Fitting a nanobody to an SCP2 domain

The surface this nanobody covers is a largely hydrophobic patch on an SCP2 domain-containing protein from Bacillaceae. Helices supply methionine, tyrosine, threonine, isoleucine and leucine side chains, and beside them a strand runs into a short loop with backbone groups available for hydrogen bonding.

The target sequence: MSVENAFQELQLKMNAQPEGIQRLNAVYQFNLNDDKVYQFAFHEGQVEMAEGEGKSPDCTLQLSDENVLKMIEGNFNTTMAYMTGKLKVKGDIGLALKLQSALEKYQ

The starting nanobody, a VHH of 115 residues: QLQLVESGGGLVQAGGSMRLSCAASRNIDLYAVGWHRQAPGKQRELVAKIFLGITIYADSVKGRFTISRDNTKNTVYLQMNSLKVEDTAVYYCAARYYNGDEEYWGQGTQVTVSS

Predicted structure:
Amino acid sequence: MSVENAFQELQLKMNAQPEGIQRLNAVYQFNLNDDKVYQFAFHEGQVEMAEGEGKSPDCTLQLSDENVLKMIEGNFNTTMAYMTGKLKVKGDIGLALKLQSALEKYQ
Amino acid sequence: QLQLVESGGGLVQAGGSMRLSCAASRNIDLYAVGWHRQAPGKQRELVAKIFLGITIYADSVKGRFTISRDNTKNTVYLQMNSLKVEDTAVYYCAARYYNGDEEYWGQGTQVTVSS
Repeated sequence: MSVENAFQELQLKMNAQPEGIQRLNAVYQFNLNDDKVYQFAFHEGQVEMAEGEGKSPDCTLQLSDENVLKMIEGNFNTTMAYMTGKLKVKGDIGLALKLQSALEKYQ
Repeated sequence: QLQLVESGGGLVQAGGSMRLSCAASRNIDLYAVGWHRQAPGKQRELVAKIFLGITIYADSVKGRFTISRDNTKNTVYLQMNSLKVEDTAVYYCAARYYNGDEEYWGQGTQVTVSS
């Protein structure tokens, strides 16, 4: 499954069942392989996904395409990935941990 | 601006135990803190790291070494059990703020394991 397809599917799941994202209120940016960039903007129980850097991110996650797919699938620990160099975080690491907790509700 | 001071090294017989301490000059709650070692003629290697309650270990020390943190004393420990001659090295403490680029290093403490 491509990253773009996985992100689109996740956006649909979250907006269909918004209770798992009610506490998220931030813009997350994903910097992936080959300079690909995606943003997820969470606000009031909704999420908008877009390619590119159109919004000012509160938390930027730099990781591989493979690892972002693992994150969506539930095979990813944010703190471990940070400690092993598989993930770089700009901004508040608490937002990255909140995202991980929210994703667990859609796996 | 963060200062790290290692202590607890010395001479120990193979099979013995030793505990290293890394004292920090300020709060290290949001720092990833690790122990590295460098044997004579070898590259420095990671031994153990701790951040937010998660620990990782080099394969060569798993089951024998334990990293822990006492945040009330701004101190990180390395408990080394079942020591081998191959564990002989200078041990360094290193720390990095979770989203920072700077890594801070101590001066090192010598551990010598005799057979």

Residues are numbered sequentially along each chain, without an antibody numbering scheme, and CDR1, CDR2 and CDR3 are the nanobody's binding loops. Every structure here is a computed model, and every outcome is an assessment of its interface rather than a measurement. Each variant is made from the working design, the best so far, and compared with it.

What happens with Y97H, in the binder's CDR3?

Prediction: Binding is stronger, and this variant becomes the working design. Tyrosine and histidine alike only graze target Y82, while the neighbouring binder residue Y98 loses a backbone hydrogen bond to that same tyrosine. These contacts do not explain the gain, though a smaller ring may let the loop settle differently.

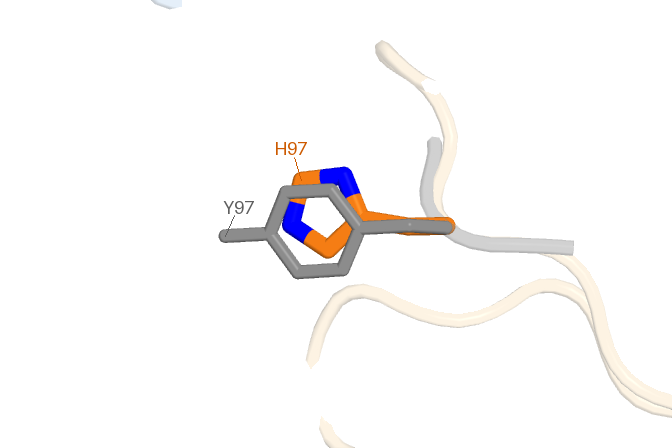
Y97H, with the old side chain in gray and the new in orange; target residues, blue in the close-ups, are here too distant to be drawn. Here and below, any dashes link polar atoms that lie close in one sampled model; the discussion ignores those that don't recur across predictions.

How does the binder fare with A32L in CDR1 together with N99S in CDR3?

Prediction: The pair makes predicted binding stronger, and both changes are carried forward. Alanine hardly reaches target Y82, whereas leucine rests against target Y82 and M83, a natural setting for a hydrophobic side chain. At binder position 99, asparagine's hydrogen bond to the backbone of target G91 gives way to a backbone hydrogen bond between serine and target K90. Binder F51 also loses its packing against target T79. The added hydrophobic contact plausibly helps, but neither change can be credited alone.

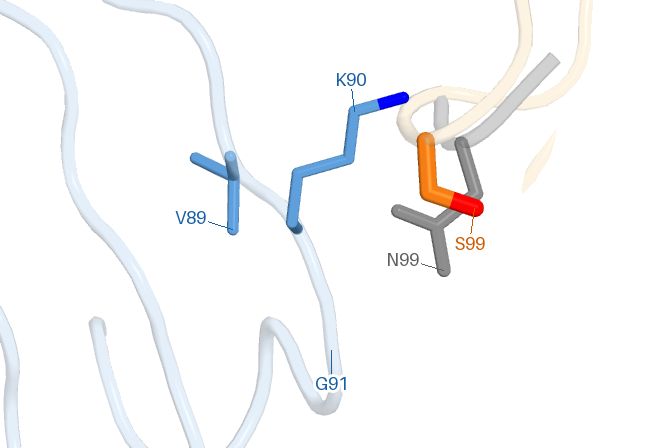
N99S beside target V89, K90 and G91.

Suppose H97Y now returns tyrosine to that CDR3 position. Which way does the result go?

Prediction: Binding is weaker, so histidine stays. Either ring merely brushes target Y82. With tyrosine back, binder Y98 regains its backbone hydrogen bond to target Y82 but stops packing against target V89. This suggests that position 97 acts indirectly, through how its neighbour sits.

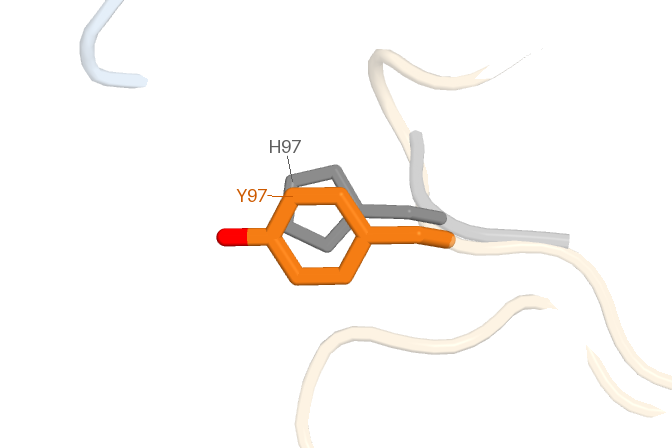
H97Y, with no target residue near enough to be drawn.

What about L32F in CDR1 combined with I54S in CDR2?

Prediction: Modelled binding is far weaker, and the working design stands. Binder L32 had lain against target Y82 and M83, and binder I54 against target T79, M80 and M83. The nanobody now takes a different pose, with F32 against target E9, L12 and K13. Its S54 contacts target L12, N15 and A16 and hydrogen bonds to the L12 backbone. The move probably reflects a spoiled fit at the original patch, for which the new contacts do not compensate.

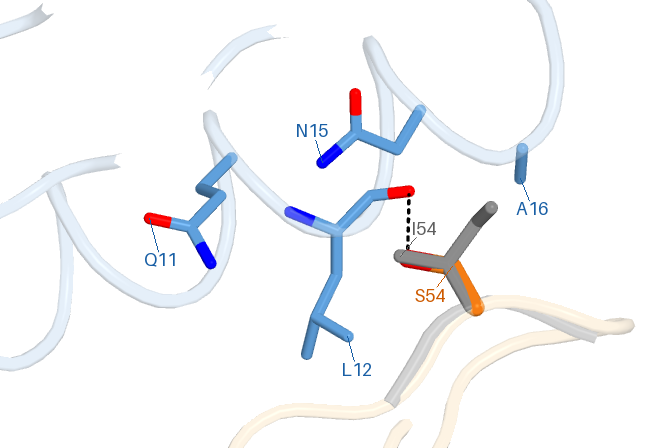
I54S, with the old binder laid onto the new pose, near target Q11, L12, N15 and A16.

What does S99Y do in CDR3?

Prediction: It makes computed binding much weaker, and serine is kept. Serine forms a backbone hydrogen bond with target K90, but the tyrosine variant cannot be placed reliably on the target. Since asparagine and serine both fit here, a large ring may be too bulky so close to the target's backbone.

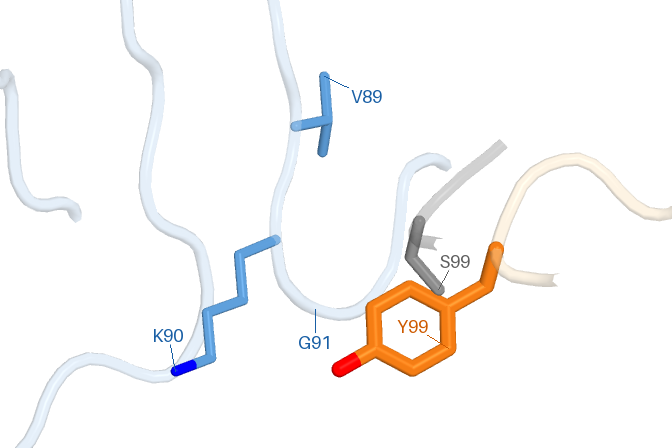
S99Y with target V89, K90 and G91.

And what is the effect of L32F on its own?

Prediction: Binding is far weaker, so leucine remains. Its packing against target Y82 and M83 gives way to a complex with no dependable pose. Alanine and leucine are both accommodated at this CDR1 position, which suggests a space that cannot take a broad, rigid ring, however hydrophobic.

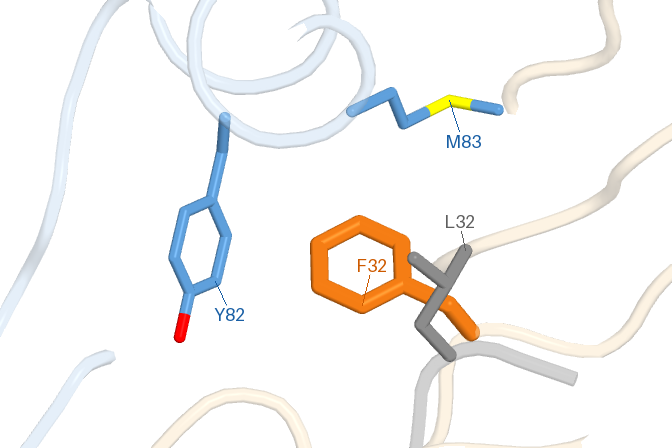
L32F with target Y82 and M83.

Where do F51V and L52T, side by side in CDR2, take the design?

Prediction: They lead to much weaker predicted binding, and neither is retained. Binder F51 spans target Y82, M83 and I93, while binder L52 lightly touches target T79, I93 and L97. The variant's position on the target is uncertain. Valine has less reach than phenylalanine, and threonine is smaller and more polar than leucine, so lost hydrophobic coverage is a likely cause.

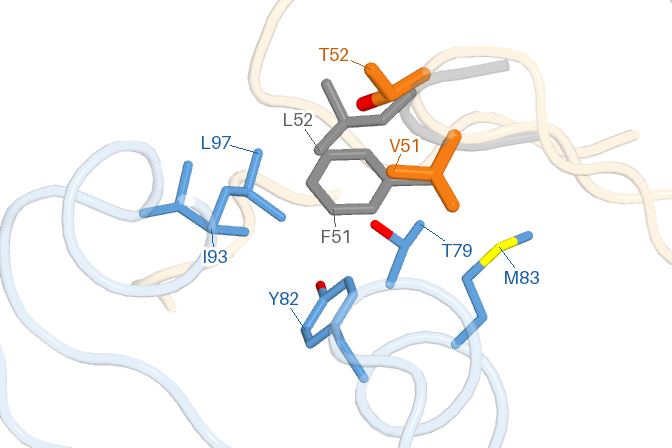
F51V and L52T, with the variant laid onto the earlier design's pose, near target T79, Y82, M83, I93 and L97.

What follows from L30Y in CDR1 and I50F in CDR2?

Prediction: Binding comes out weaker, and both changes are dropped. Tyrosine packs against target I93, which leucine only skimmed, while binder position 50 stays in marginal contact with target M83. The contacts leave the loss unexplained. Either ring might disturb the nanobody's own packing, a cost that extra contact with the target need not repay.

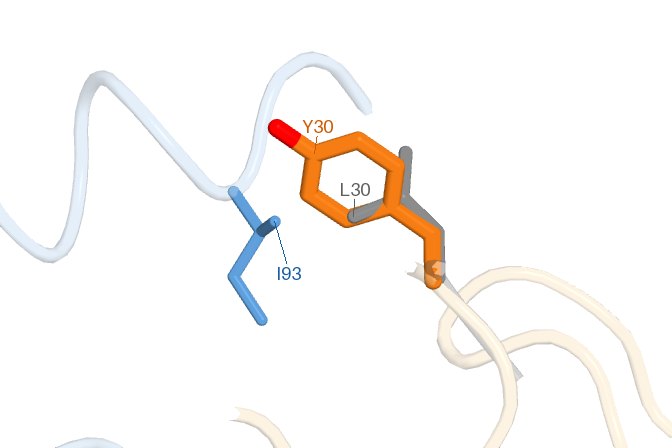
L30Y next to target I93.

How does CDR1 respond to L30D with L32I?

Prediction: The modelled binding is far weaker, and both leucines stay. Binder L30 sits at the fringe of target I93, and binder L32 lies on target Y82 and M83. After the changes, no convincing pose emerges. Aspartate brings a charge near a hydrophobic surface, and isoleucine branches closer to the backbone than leucine does, so either could be responsible.

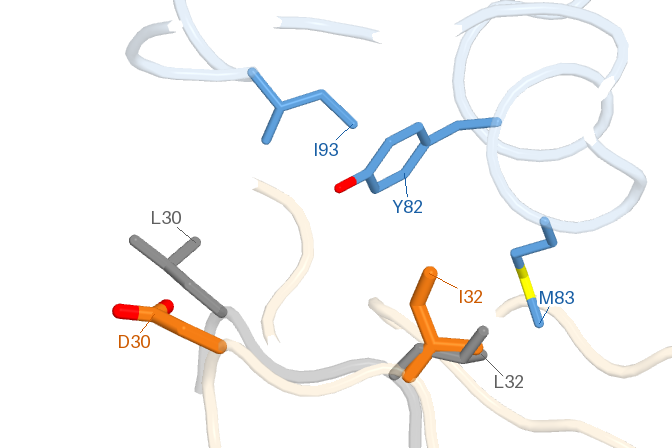
L32I and L30D with target Y82, M83 and I93.

What if CDR2 receives F51L and I54S?

Prediction: Much weaker binding is expected, and the variant is set aside. Between them, binder F51 and I54 cover target T79, M80, Y82, M83 and I93, and without them the model finds no trustworthy arrangement. Removing a ring and introducing a small polar residue probably strips away too much nonpolar surface, although the two effects cannot be separated.

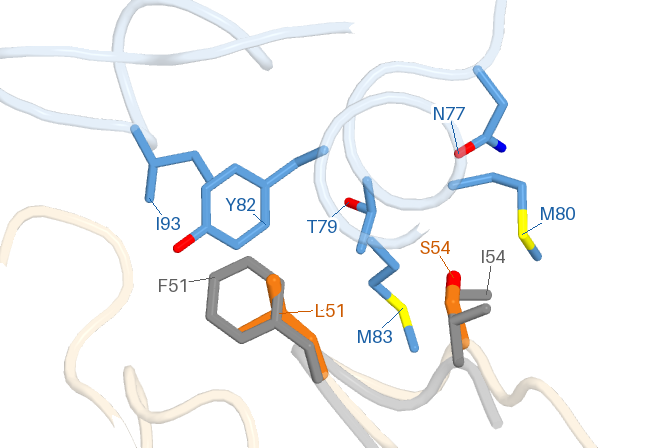
F51L and I54S with target N77, T79, M80, Y82, M83 and I93.

What becomes of the interface with I56Y, further along CDR2?

Prediction: Binding is far weaker, so isoleucine keeps its place. It nestles against target M80 and M83, whereas tyrosine lies against target T84 instead. Flexible methionines mould well around a compact aliphatic group, and the longer ring apparently cannot occupy the same spot.

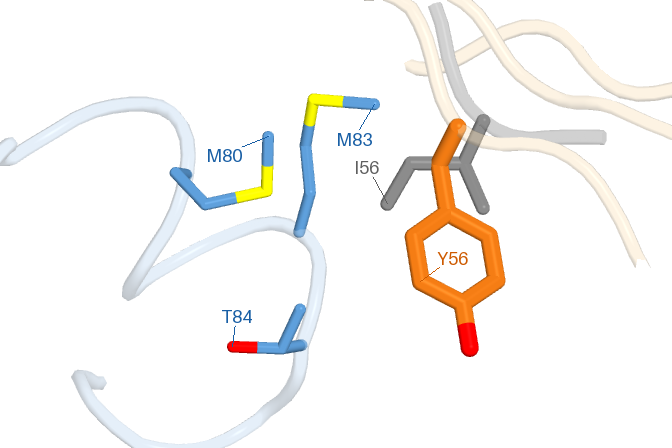
I56Y with target M80, M83 and T84.

Which way does L52V, in CDR2, move the result?

Prediction: Computed binding becomes much weaker, and leucine is retained. It makes only glancing contact with target T79, I93 and L97, yet the valine variant has no reliable pose. Such light contacts do not account for so large a loss. Valine's shorter reach, or the effect of its branching on the loop's shape, might.

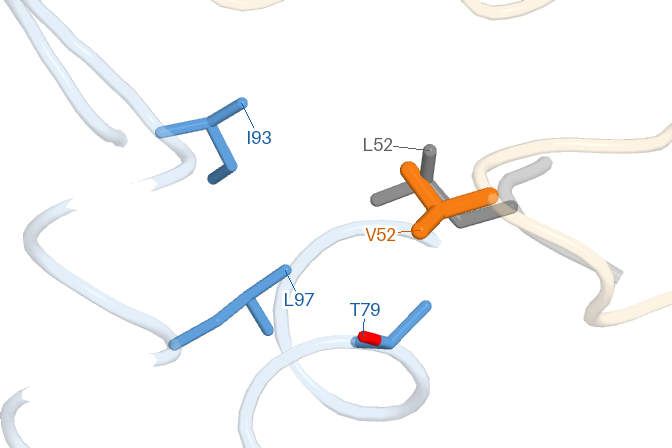
L52V with target T79, I93 and L97.

What should we expect from Y98G in CDR3?

Prediction: Binding is far weaker, and Y98 stays. This tyrosine packs against target Y82, V89 and I93 and hydrogen bonds to the backbone of target G91 and I93. Glycine scarcely meets target Y82 and V89. Binder F51 gains packing with target T79, and binder L52 with target L97, without making up the difference. Tyrosine seems to suit this corner because it offers both a ring for the hydrophobic side chains and a hydroxyl for the exposed backbone.

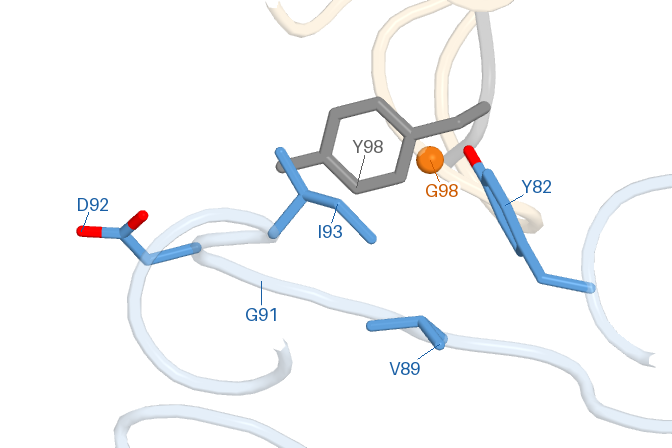
Y98G with target Y82, V89, G91, D92 and I93.

How does I54V, in CDR2, compare?

Prediction: Binding is about the same, and the working design keeps isoleucine. Valine, one carbon smaller, holds the packing against target T79 and M83 and gives up target M80. Reaching M80 from this position therefore appears dispensable.

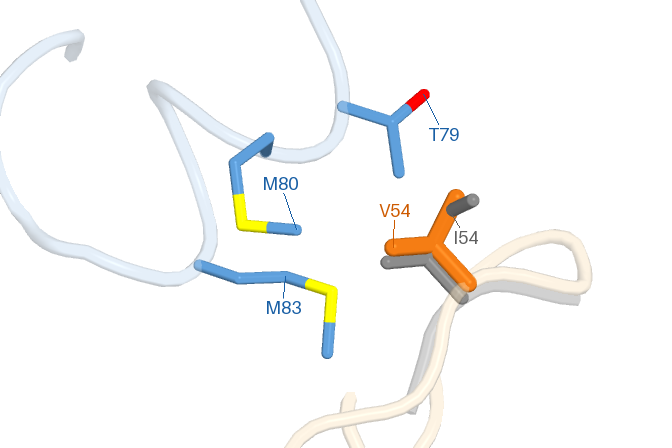
I54V with target T79, M80 and M83.

What does I56S do in the same loop?

Prediction: The change leaves predicted binding much weaker and is not adopted. Where isoleucine lay against target M80 and M83, serine only just reaches M83. Binder Y98 recovers its backbone hydrogen bond to target Y82, which does not offset the loss. Taken with I56Y, this points to a need for a medium-sized hydrophobic side chain.

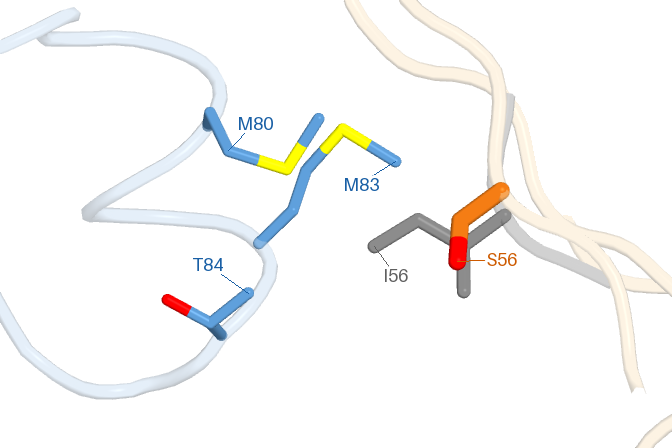
I56S with target M80, M83 and T84.

What happens when F51I in CDR2 accompanies Y98G in CDR3?

Prediction: Far weaker binding results, and both aromatic residues stay. Binder F51 and Y98 share target Y82 and I93, with F51 also covering target M83 and Y98 reaching target V89 and the nearby backbone. The variant cannot be positioned with confidence. Because Y98G is already very costly alone, this says little about F51I itself.

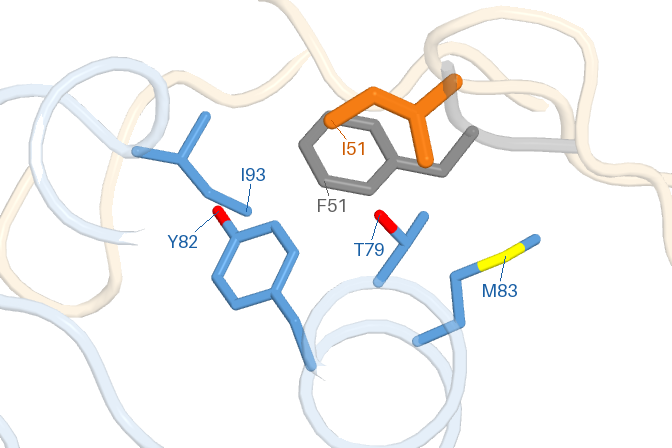
F51I with target T79, Y82, M83 and I93.

What comes of R96K in CDR3?

Prediction: Binding is stronger, and lysine joins the working design. Both side chains are positively charged, and both lie at the very edge of contact with target Y82. The contacts offer no explanation, though the slimmer lysine may fit better within the binder's loop.

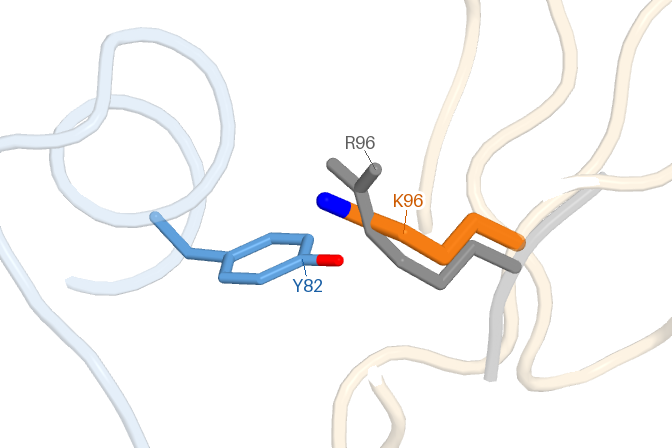
R96K beside target Y82.

The best design overall carries A32L, R96K, Y97H and N99S. Its predicted binding is far stronger than that of the starting nanobody, and its interface is modelled with moderate confidence.

Its sequence: QLQLVESGGGLVQAGGSMRLSCAASRNIDLYLVGWHRQAPGKQRELVAKIFLGITIYADSVKGRFTISRDNTKNTVYLQMNSLKVEDTAVYYCAAKHYSGDEEYWGQGTQVTVSS

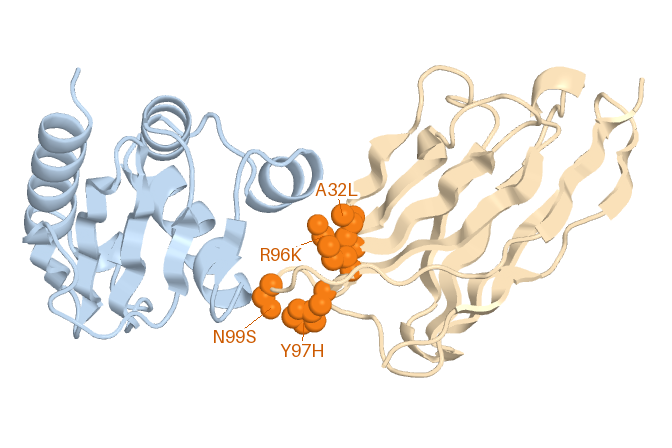
The whole final complex, with the target in pale blue, the binder in pale orange and the side chains that differ from the start as orange spheres.

So what does this target want from a binder? The predictions favor closely fitted hydrophobic cover around target Y82 and M83. On the binder, that means leucine at 32, phenylalanine at 51, isoleucine or valine at 54, and isoleucine at 56, although F51 is only ever changed alongside another residue. They also favor hydrogen bonds along the target's backbone. Binder Y98 bonds to target G91 and I93 while packing its ring, and the small S99 makes a backbone bond with target K90. Binder K49, which is never varied, packs against target M83 and bonds to its backbone. At the binder's margins, the models prefer leucine at 52, lysine at 96 and histidine at 97, despite their slight contact with the target.

The predictions argue against bulky rings at binder positions 32, 56 and 99, against cutting I56 down to serine or Y98 to glycine, and against shortening L52 to valine. On this surface they favor side chains matched in size and shape, and an extra contact or hydrogen bond does not by itself make predicted binding stronger.